Substitutions in a nanobody against arsenate reductase

The target is arsenate reductase from Kordiimonas sediminis: MDAEGTAYNYHDFRKDGLDLALVERMLAGVGADTLVNKRGTTWRKLTDEQKAAVETDQVASLLVANDALIKRPVWEKDGVFRTGFAAKDMDALQTWLKS

The starting nanobody, numbered sequentially along its chain: QVQLQESGGGLVQAGGSLRLSCAASGRTEGIFLMGWYRQAPGKERELVATIAVGDITKYADSVRGRFTIARDNAKNTVYLQMNSLNPEDTAVYYCNAERVDEETGDVEEYWGQGTQVTVSS

Backbone model:
Amino acid sequence: MDAEGTAYNYHDFRKDGLDLALVERMLAGVGADTLVNKRGTTWRKLTDEQKAAVETDQVASLLVANDALIKRPVWEKDGVFRTGFAAKDMDALQTWLKS
Amino acid sequence: QVQLQESGGGLVQAGGSLRLSCAASGRTEGIFLMGWYRQAPGKERELVATIAVGDITKYADSVRGRFTIARDNAKNTVYLQMNSLNPEDTAVYYCNAERVDEETGDVEEYWGQGTQVTVSS
């Protein structure tokens, strides 16, 4: 208990909300290359200007406005973020969450 | 695609208990969150409880301390133990699952057909 310090958390943006402060923490934690999902349908629907914004200081605003661009699920433990999930990675994720 | 099958609903007297089950089948790889919602007549569907990878749980305030969600990962099944039931708990209870598609990274949401819980005074 004492060793954990901070409860780990699953961030559910549609139920718990999403604000600029959280997005900036996620970006600082994992970087835009890791955080932004460029493989999904939301990315394909963006304008060229919006896609270019990912490489600029406007990336956080883009993600707040388009939360489906964030690689989900997003996990946080003791201030450390991880994003995404594949079934093959279940054991590693659970080990990290319990460590 | 994922299919969710609820069971365990029924009629119970106030103060009683029920245990709901939800079994997931199909493409269950990538499920990271399962949970229960409920909808009473004339009301919007509301969250009851969720359980995520790592056994992270969340509860609605109205059920905290009375309901417990648990998961059997080997069976891809979640349970909702409902104790100290009162008539205000009467609703259709729906199982929900969220799955990430490994190809696109998109999150997909699935719902069960619902199971009726009726609490009589």

All structures here are modeled, and every effect on binding is a prediction drawn from them, not a measurement.

The first step is E103T, in CDR3, and the variant is predicted to perform on par with the starting design. Glutamate and threonine both hydrogen-bond to target Arg39 through their backbone, which probably explains why the side chain matters little. The starting sequence remains the working design.

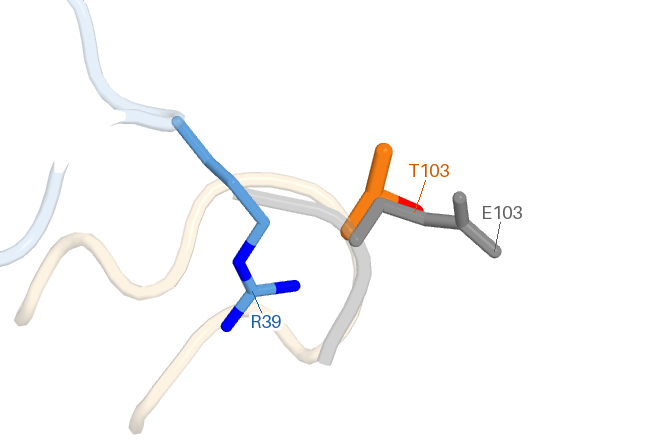
E103T beside target Arg39, with the old side chain gray, the new one orange and target residues blue. Throughout, dashed lines are the polar contacts of just the one model drawn; only those that persist from model to model count as bonds in the text.

Next is V53A/T104P, which the model says weakens the interface. In CDR2, Val53 packs against target Trp75, Met90 and Leu93, and the shorter alanine loses Leu93. In CDR3, proline, which has no amide hydrogen, gives up Thr104's backbone hydrogen bonds to target Asn37 and Gly40. Either loss could be responsible, and neither substitution is kept.

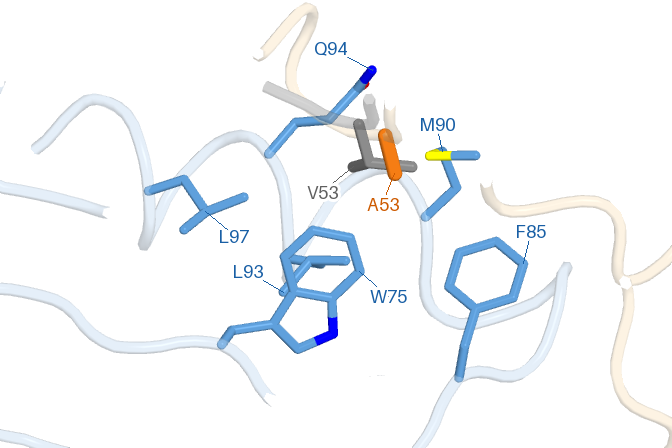
V53A with target Trp75, Phe85, Met90, Leu93, Gln94 and Leu97.

With G105L, predicted binding is stronger than that of the working design. The CDR3 glycine only grazes the target, whereas leucine lies against target Arg39 and Lys71. Their long aliphatic stems can pack with a hydrophobic side chain, which seems to outweigh some lost contacts nearby. Leu105 is carried forward.

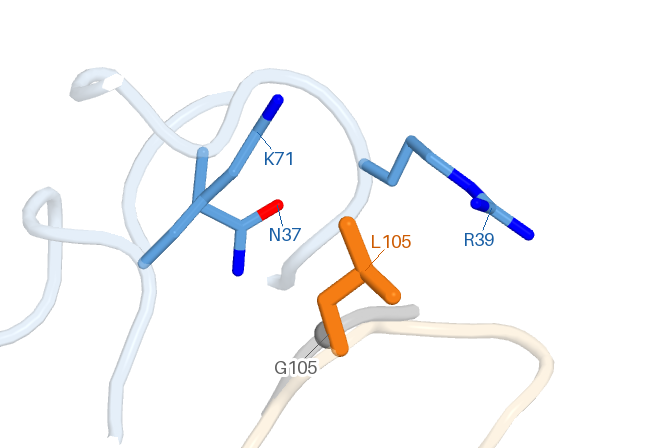
G105L with target Asn37, Arg39 and Lys71.

The F32M substitution sharply reduces predicted affinity. Phe32, in CDR1, sits against target Tyr10, Pro73, Trp75 and Phe85. Methionine reaches Met90 and Leu93 but leaves Tyr10 and Trp75, suggesting that this aromatic patch prefers a flat ring to a flexible chain. Phe32 stays.

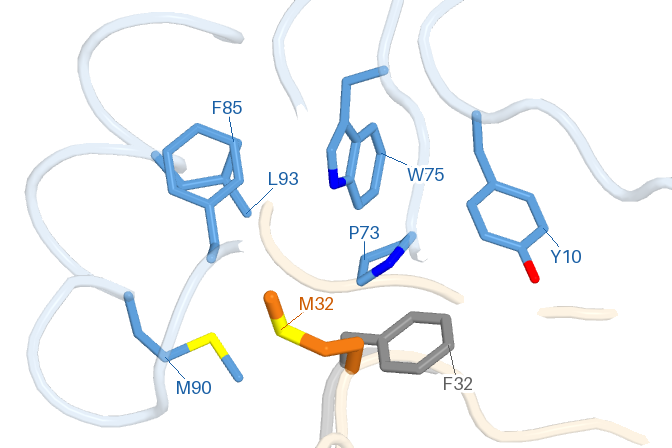
F32M with target Tyr10, Pro73, Trp75, Phe85, Met90 and Leu93.

The G30I/D106Q variant is expected to perform about as well as the working design. Isoleucine adds CDR1 packing on target Ala87 and Met90. In CDR3, glutamine trades Asp106's hydrogen bond to target Asn37 for bonds to Arg72 and the Ala68 backbone, while binder Asp55 loses its salt bridge to target Lys98. Gains and losses may cancel, and the pair is not adopted.

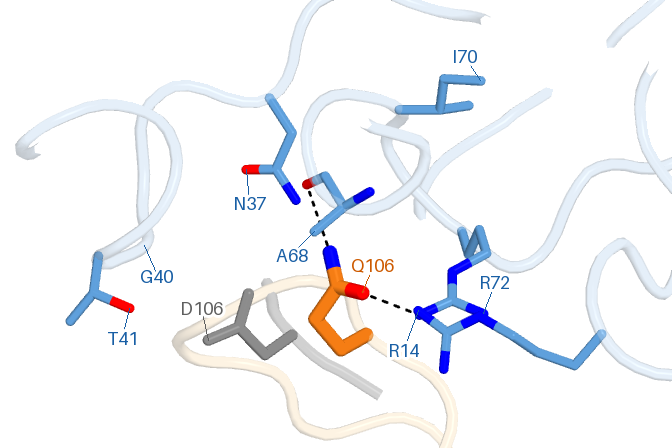
D106Q with target residues including Asn37, Ala68 and Arg72.

For E98R/D106V, the model gives a weaker interface. Binder Glu98, in CDR3, pairs with target Arg14 but lies near the like-charged Asp12. Arginine pairs with Asp12 but lies near Lys15, exchanging one likely repulsion for another. Val106 loses the bond to target Asn37, and the nanobody shifts position. Both substitutions are dropped.

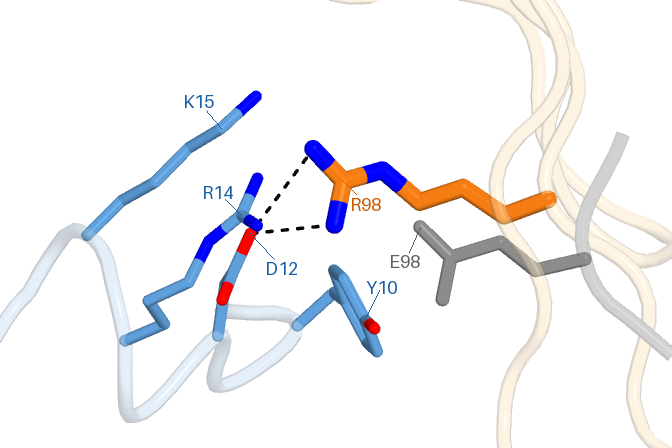
E98R with target Tyr10, Asp12, Arg14 and Lys15.

Binding of E103D/E109Y is computed to be stronger than that of the working design. Asp103 keeps the backbone bond to target Arg39, while Tyr109, also in CDR3, replaces a salt bridge to target Arg14 with packing, an arrangement that suits an aromatic ring and an arginine. Framework Leu47 takes over from Tyr37 against target Lys15. The substitutions cannot be credited separately, and both join the working design.

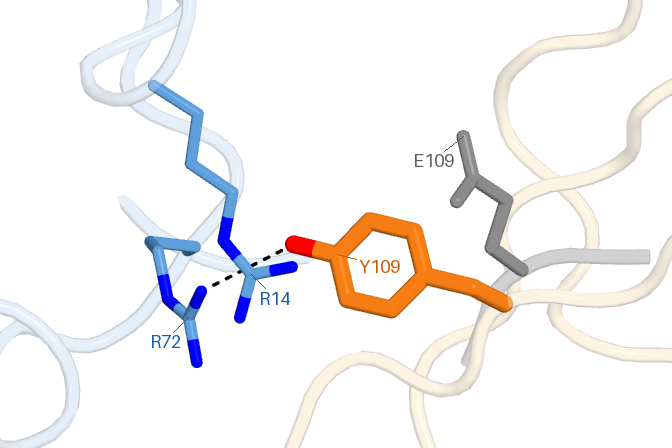
E109Y with target Arg14 and Arg72.

The V53A/L105Y pair lowers predicted affinity. Val53 now touches target Trp75, Phe85, Met90, Leu93 and Leu97, of which alanine retains only Trp75. Tyr105 keeps target Lys71 but swaps Arg39 for Asn37, and binder Asp106 loses its hydrogen bond. An underfilled hydrophobic patch is a plausible cause, though tyrosine may contribute. The working design stands.

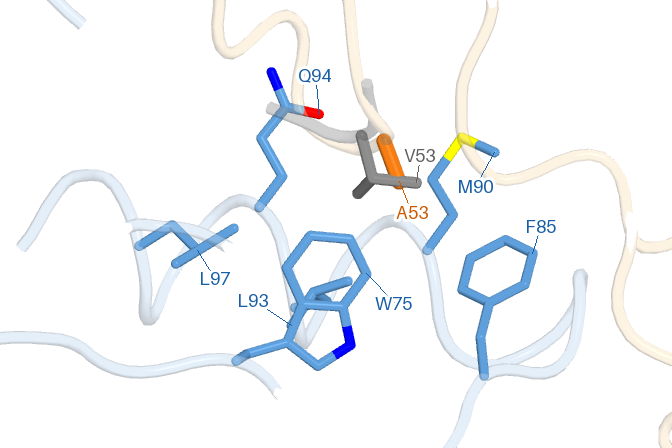
V53A with target Trp75, Phe85, Met90, Leu93, Gln94 and Leu97.

Against the target, E29G/I31N is predicted to perform far worse than the working design. Glycine removes Glu29's packing on target Ala87. Asn31 meets target Phe85 more closely than isoleucine does, but the nanobody shifts and its Phe32 comes away from target Pro73 and Phe85. These CDR1 residues may help position that ring, and both are left as they were.

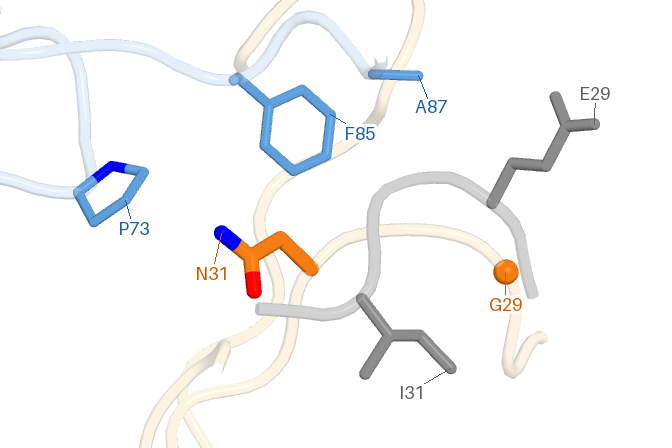
E29G/I31N with target Pro73, Phe85 and Ala87.

According to the model, F32H/T104W greatly weakens the interface. Histidine puts a smaller, polar ring where Phe32 meets the target's aromatic patch, and tryptophan adds bulk where Thr104's backbone bonds to target Asn37 and Gly40. No reliable bound arrangement emerges, so there are no new contacts to interpret. The pair is discarded.

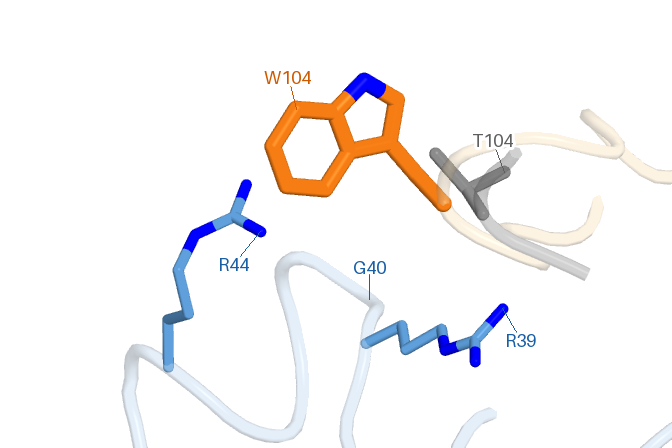
T104W with target Arg39, Gly40 and Arg44.

For I56L/K58R, both in CDR2, binding is predicted to be stronger than that of the working design. Leu56 keeps target Trp75 and Leu97 and trades Tyr8 for Asn9 and Tyr10. Arg58 preserves lysine's salt bridge to target Asp16 and its bond to the Tyr10 backbone, while adding packing and hydrogen bonding with the Tyr10 side chain. Fuller engagement of this tyrosine probably explains the gain, and both substitutions are carried forward.

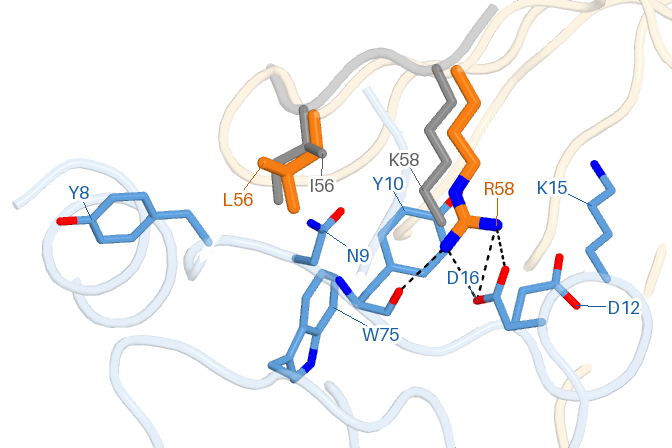
I56L/K58R with target residues including Tyr8, Asn9, Tyr10, Asp16 and Trp75.

The R58L/D106H pair greatly reduces computed affinity. Leucine can make none of Arg58's polar interactions with target Tyr10 and Asp16, and rests on target Met1 instead. His106 merely brushes target Asn37, where aspartate makes a hydrogen bond. Both losses may count, and neither substitution is retained.

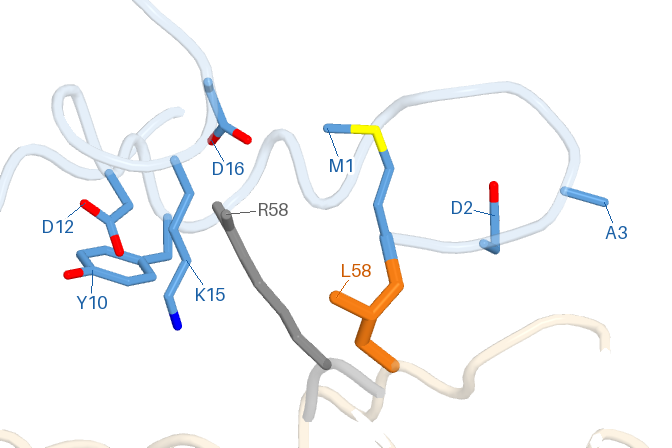
R58L with target residues including Met1, Tyr10 and Asp16.

On its own, D106Q is predicted to perform far worse than the working design. Glutamine loses the bond to target Asn37 and this time forms none to Ala68 or Arg72. Binder Phe32 also leaves target Phe85. Its earlier tolerance therefore seems to depend on the accompanying G30I or on the sequence at that stage. Asp106 stays.

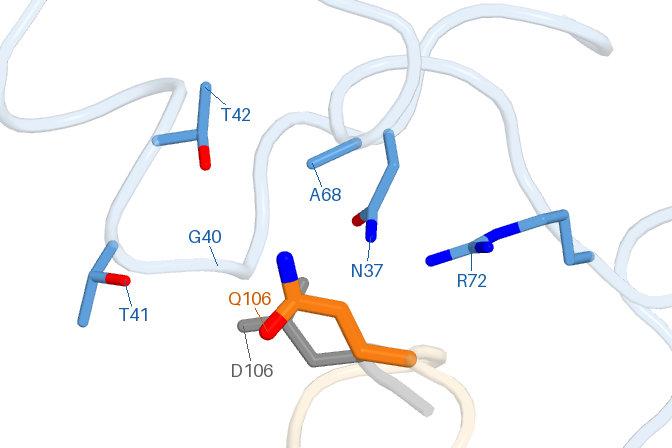
D106Q with target residues including Asn37, Ala68 and Arg72.

The model finds that R58F weakens the interface. Phenylalanine packs on target Lys15 but gives up the bonds to Tyr10 and the salt bridge to Asp16, and binder Ala52 and Leu56 also lose target Tyr10. A ring apparently cannot replace arginine's charge and hydrogen-bond donors here, so Arg58 remains.

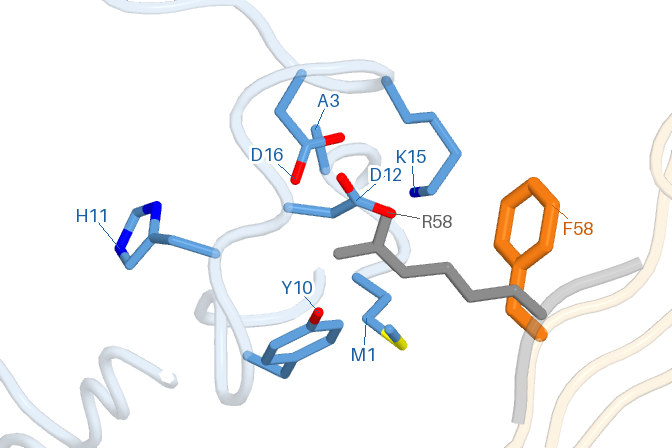
R58F with target residues including Tyr10, Lys15 and Asp16.

With I31F/G54L, modeled binding is much weaker than that of the working design. Phe31, like isoleucine, hardly reaches target Phe85. In CDR2, Leu54 packs on target Met90, Leu93 and Gln94, along a helix that glycine only skims, but binder Phe32 loses target Trp75 and Ala52 loses Tyr10. The added bulk may displace more useful contacts. The pair is set aside.

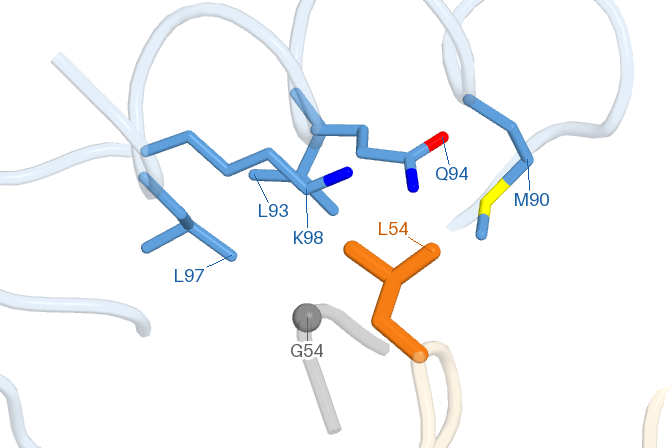
G54L with target Met90, Leu93, Gln94, Leu97 and Lys98.

The I31L/V107N substitutions reduce predicted affinity. Residue 31 stays at the margin of the interface, and Asn107, in CDR3, packs on target Arg72 as valine does, so the local contacts do not explain the result. Farther away, binder Leu56 and Arg58 loosen their hold on target Tyr10. The working design is unchanged.

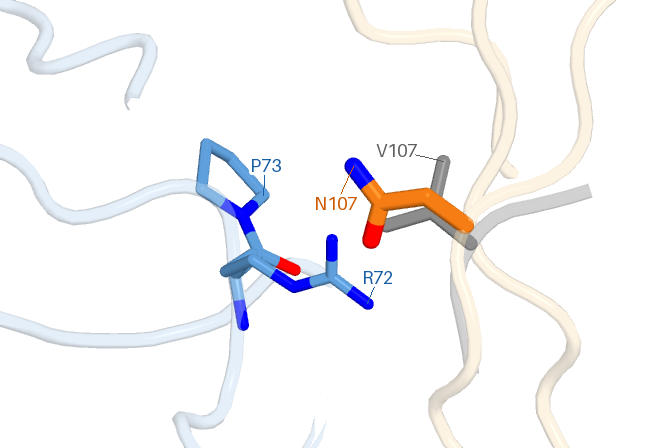
V107N with target Arg72 and Pro73.

The V53S/V100I variant is expected to perform far worse than the working design. Small, polar serine keeps only target Trp75 from Val53's broad contact, while Ile100, in CDR3, gains packing on target Pro73. The loss fits both alanine variants, although position 53 is never changed alone. Neither substitution is kept.

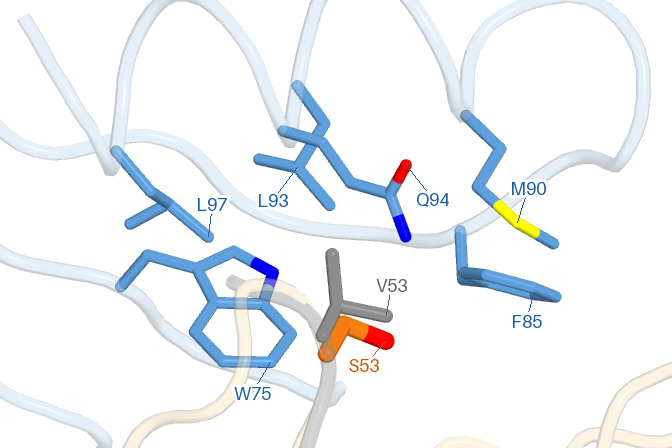
V53S with target Trp75, Phe85, Met90, Leu93, Gln94 and Leu97.

For F32L/L33M, the model points to a much weaker interface. The pair removes Phe32's ring from target Pro73, Trp75 and Phe85 and replaces Leu33, its CDR1 neighbor on target Tyr10. The complex cannot be modeled with confidence. That fits a need for phenylalanine, though L33M may share the blame, and both are dropped.

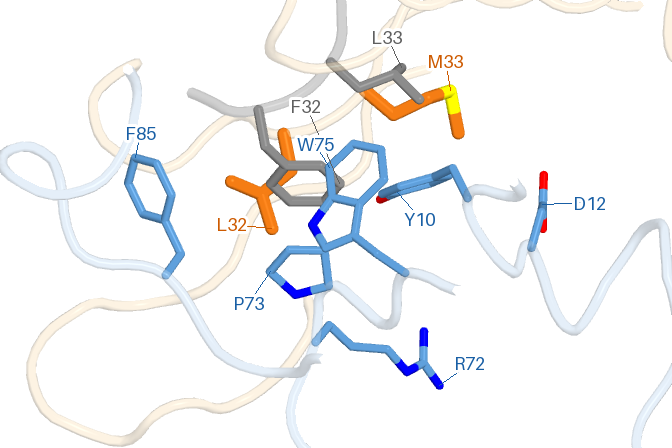
F32L/L33M with target residues including Tyr10, Pro73, Trp75 and Phe85.

The best design overall carries I56L/K58R/E103D/G105L/E109Y. It is predicted to bind far better than the starting nanobody, with a confidently modeled interface.

Its sequence is: QVQLQESGGGLVQAGGSLRLSCAASGRTEGIFLMGWYRQAPGKERELVATIAVGDLTRYADSVRGRFTIARDNAKNTVYLQMNSLNPEDTAVYYCNAERVDEDTLDVEYYWGQGTQVTVSS

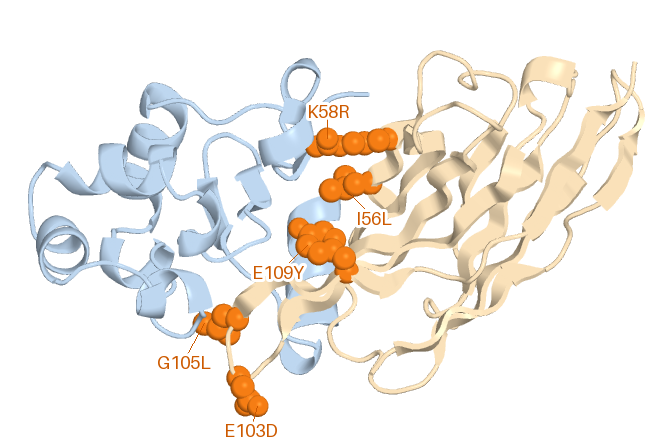
The final complex, with the target pale blue, the binder pale orange and side chains that differ from the start as orange spheres.

The predictions favor a binder that fills the target's hydrophobic patch around Pro73, Trp75, Phe85, Met90, Leu93 and Leu97, using an aromatic ring at binder position 32 and a branched aliphatic side chain at 53. Beside that patch, they favor surrounding target Tyr10 with binder Leu33, Ala52, Leu56 and Arg58, whose positive charge also meets target Asp16. In CDR3, they favor leucine at 105 against target Arg39 and Lys71, and aspartate at 106 bonding to target Asn37. Position 103 appears tolerant. Tyr109 arrives in a favorable pair but is not among the final model's steady contacts, so its role is less certain.

The predictions disfavor replacing binder Phe32 or Asp106 and putting a hydrophobic residue at 58. On the evidence of paired substitutions only, they also caution against shrinking Val53, enlarging Gly54, disturbing Glu29 or Ile31, and placing proline or tryptophan at 104. New contacts seem of little use when they cost the binder its hold on the target's aromatic residues.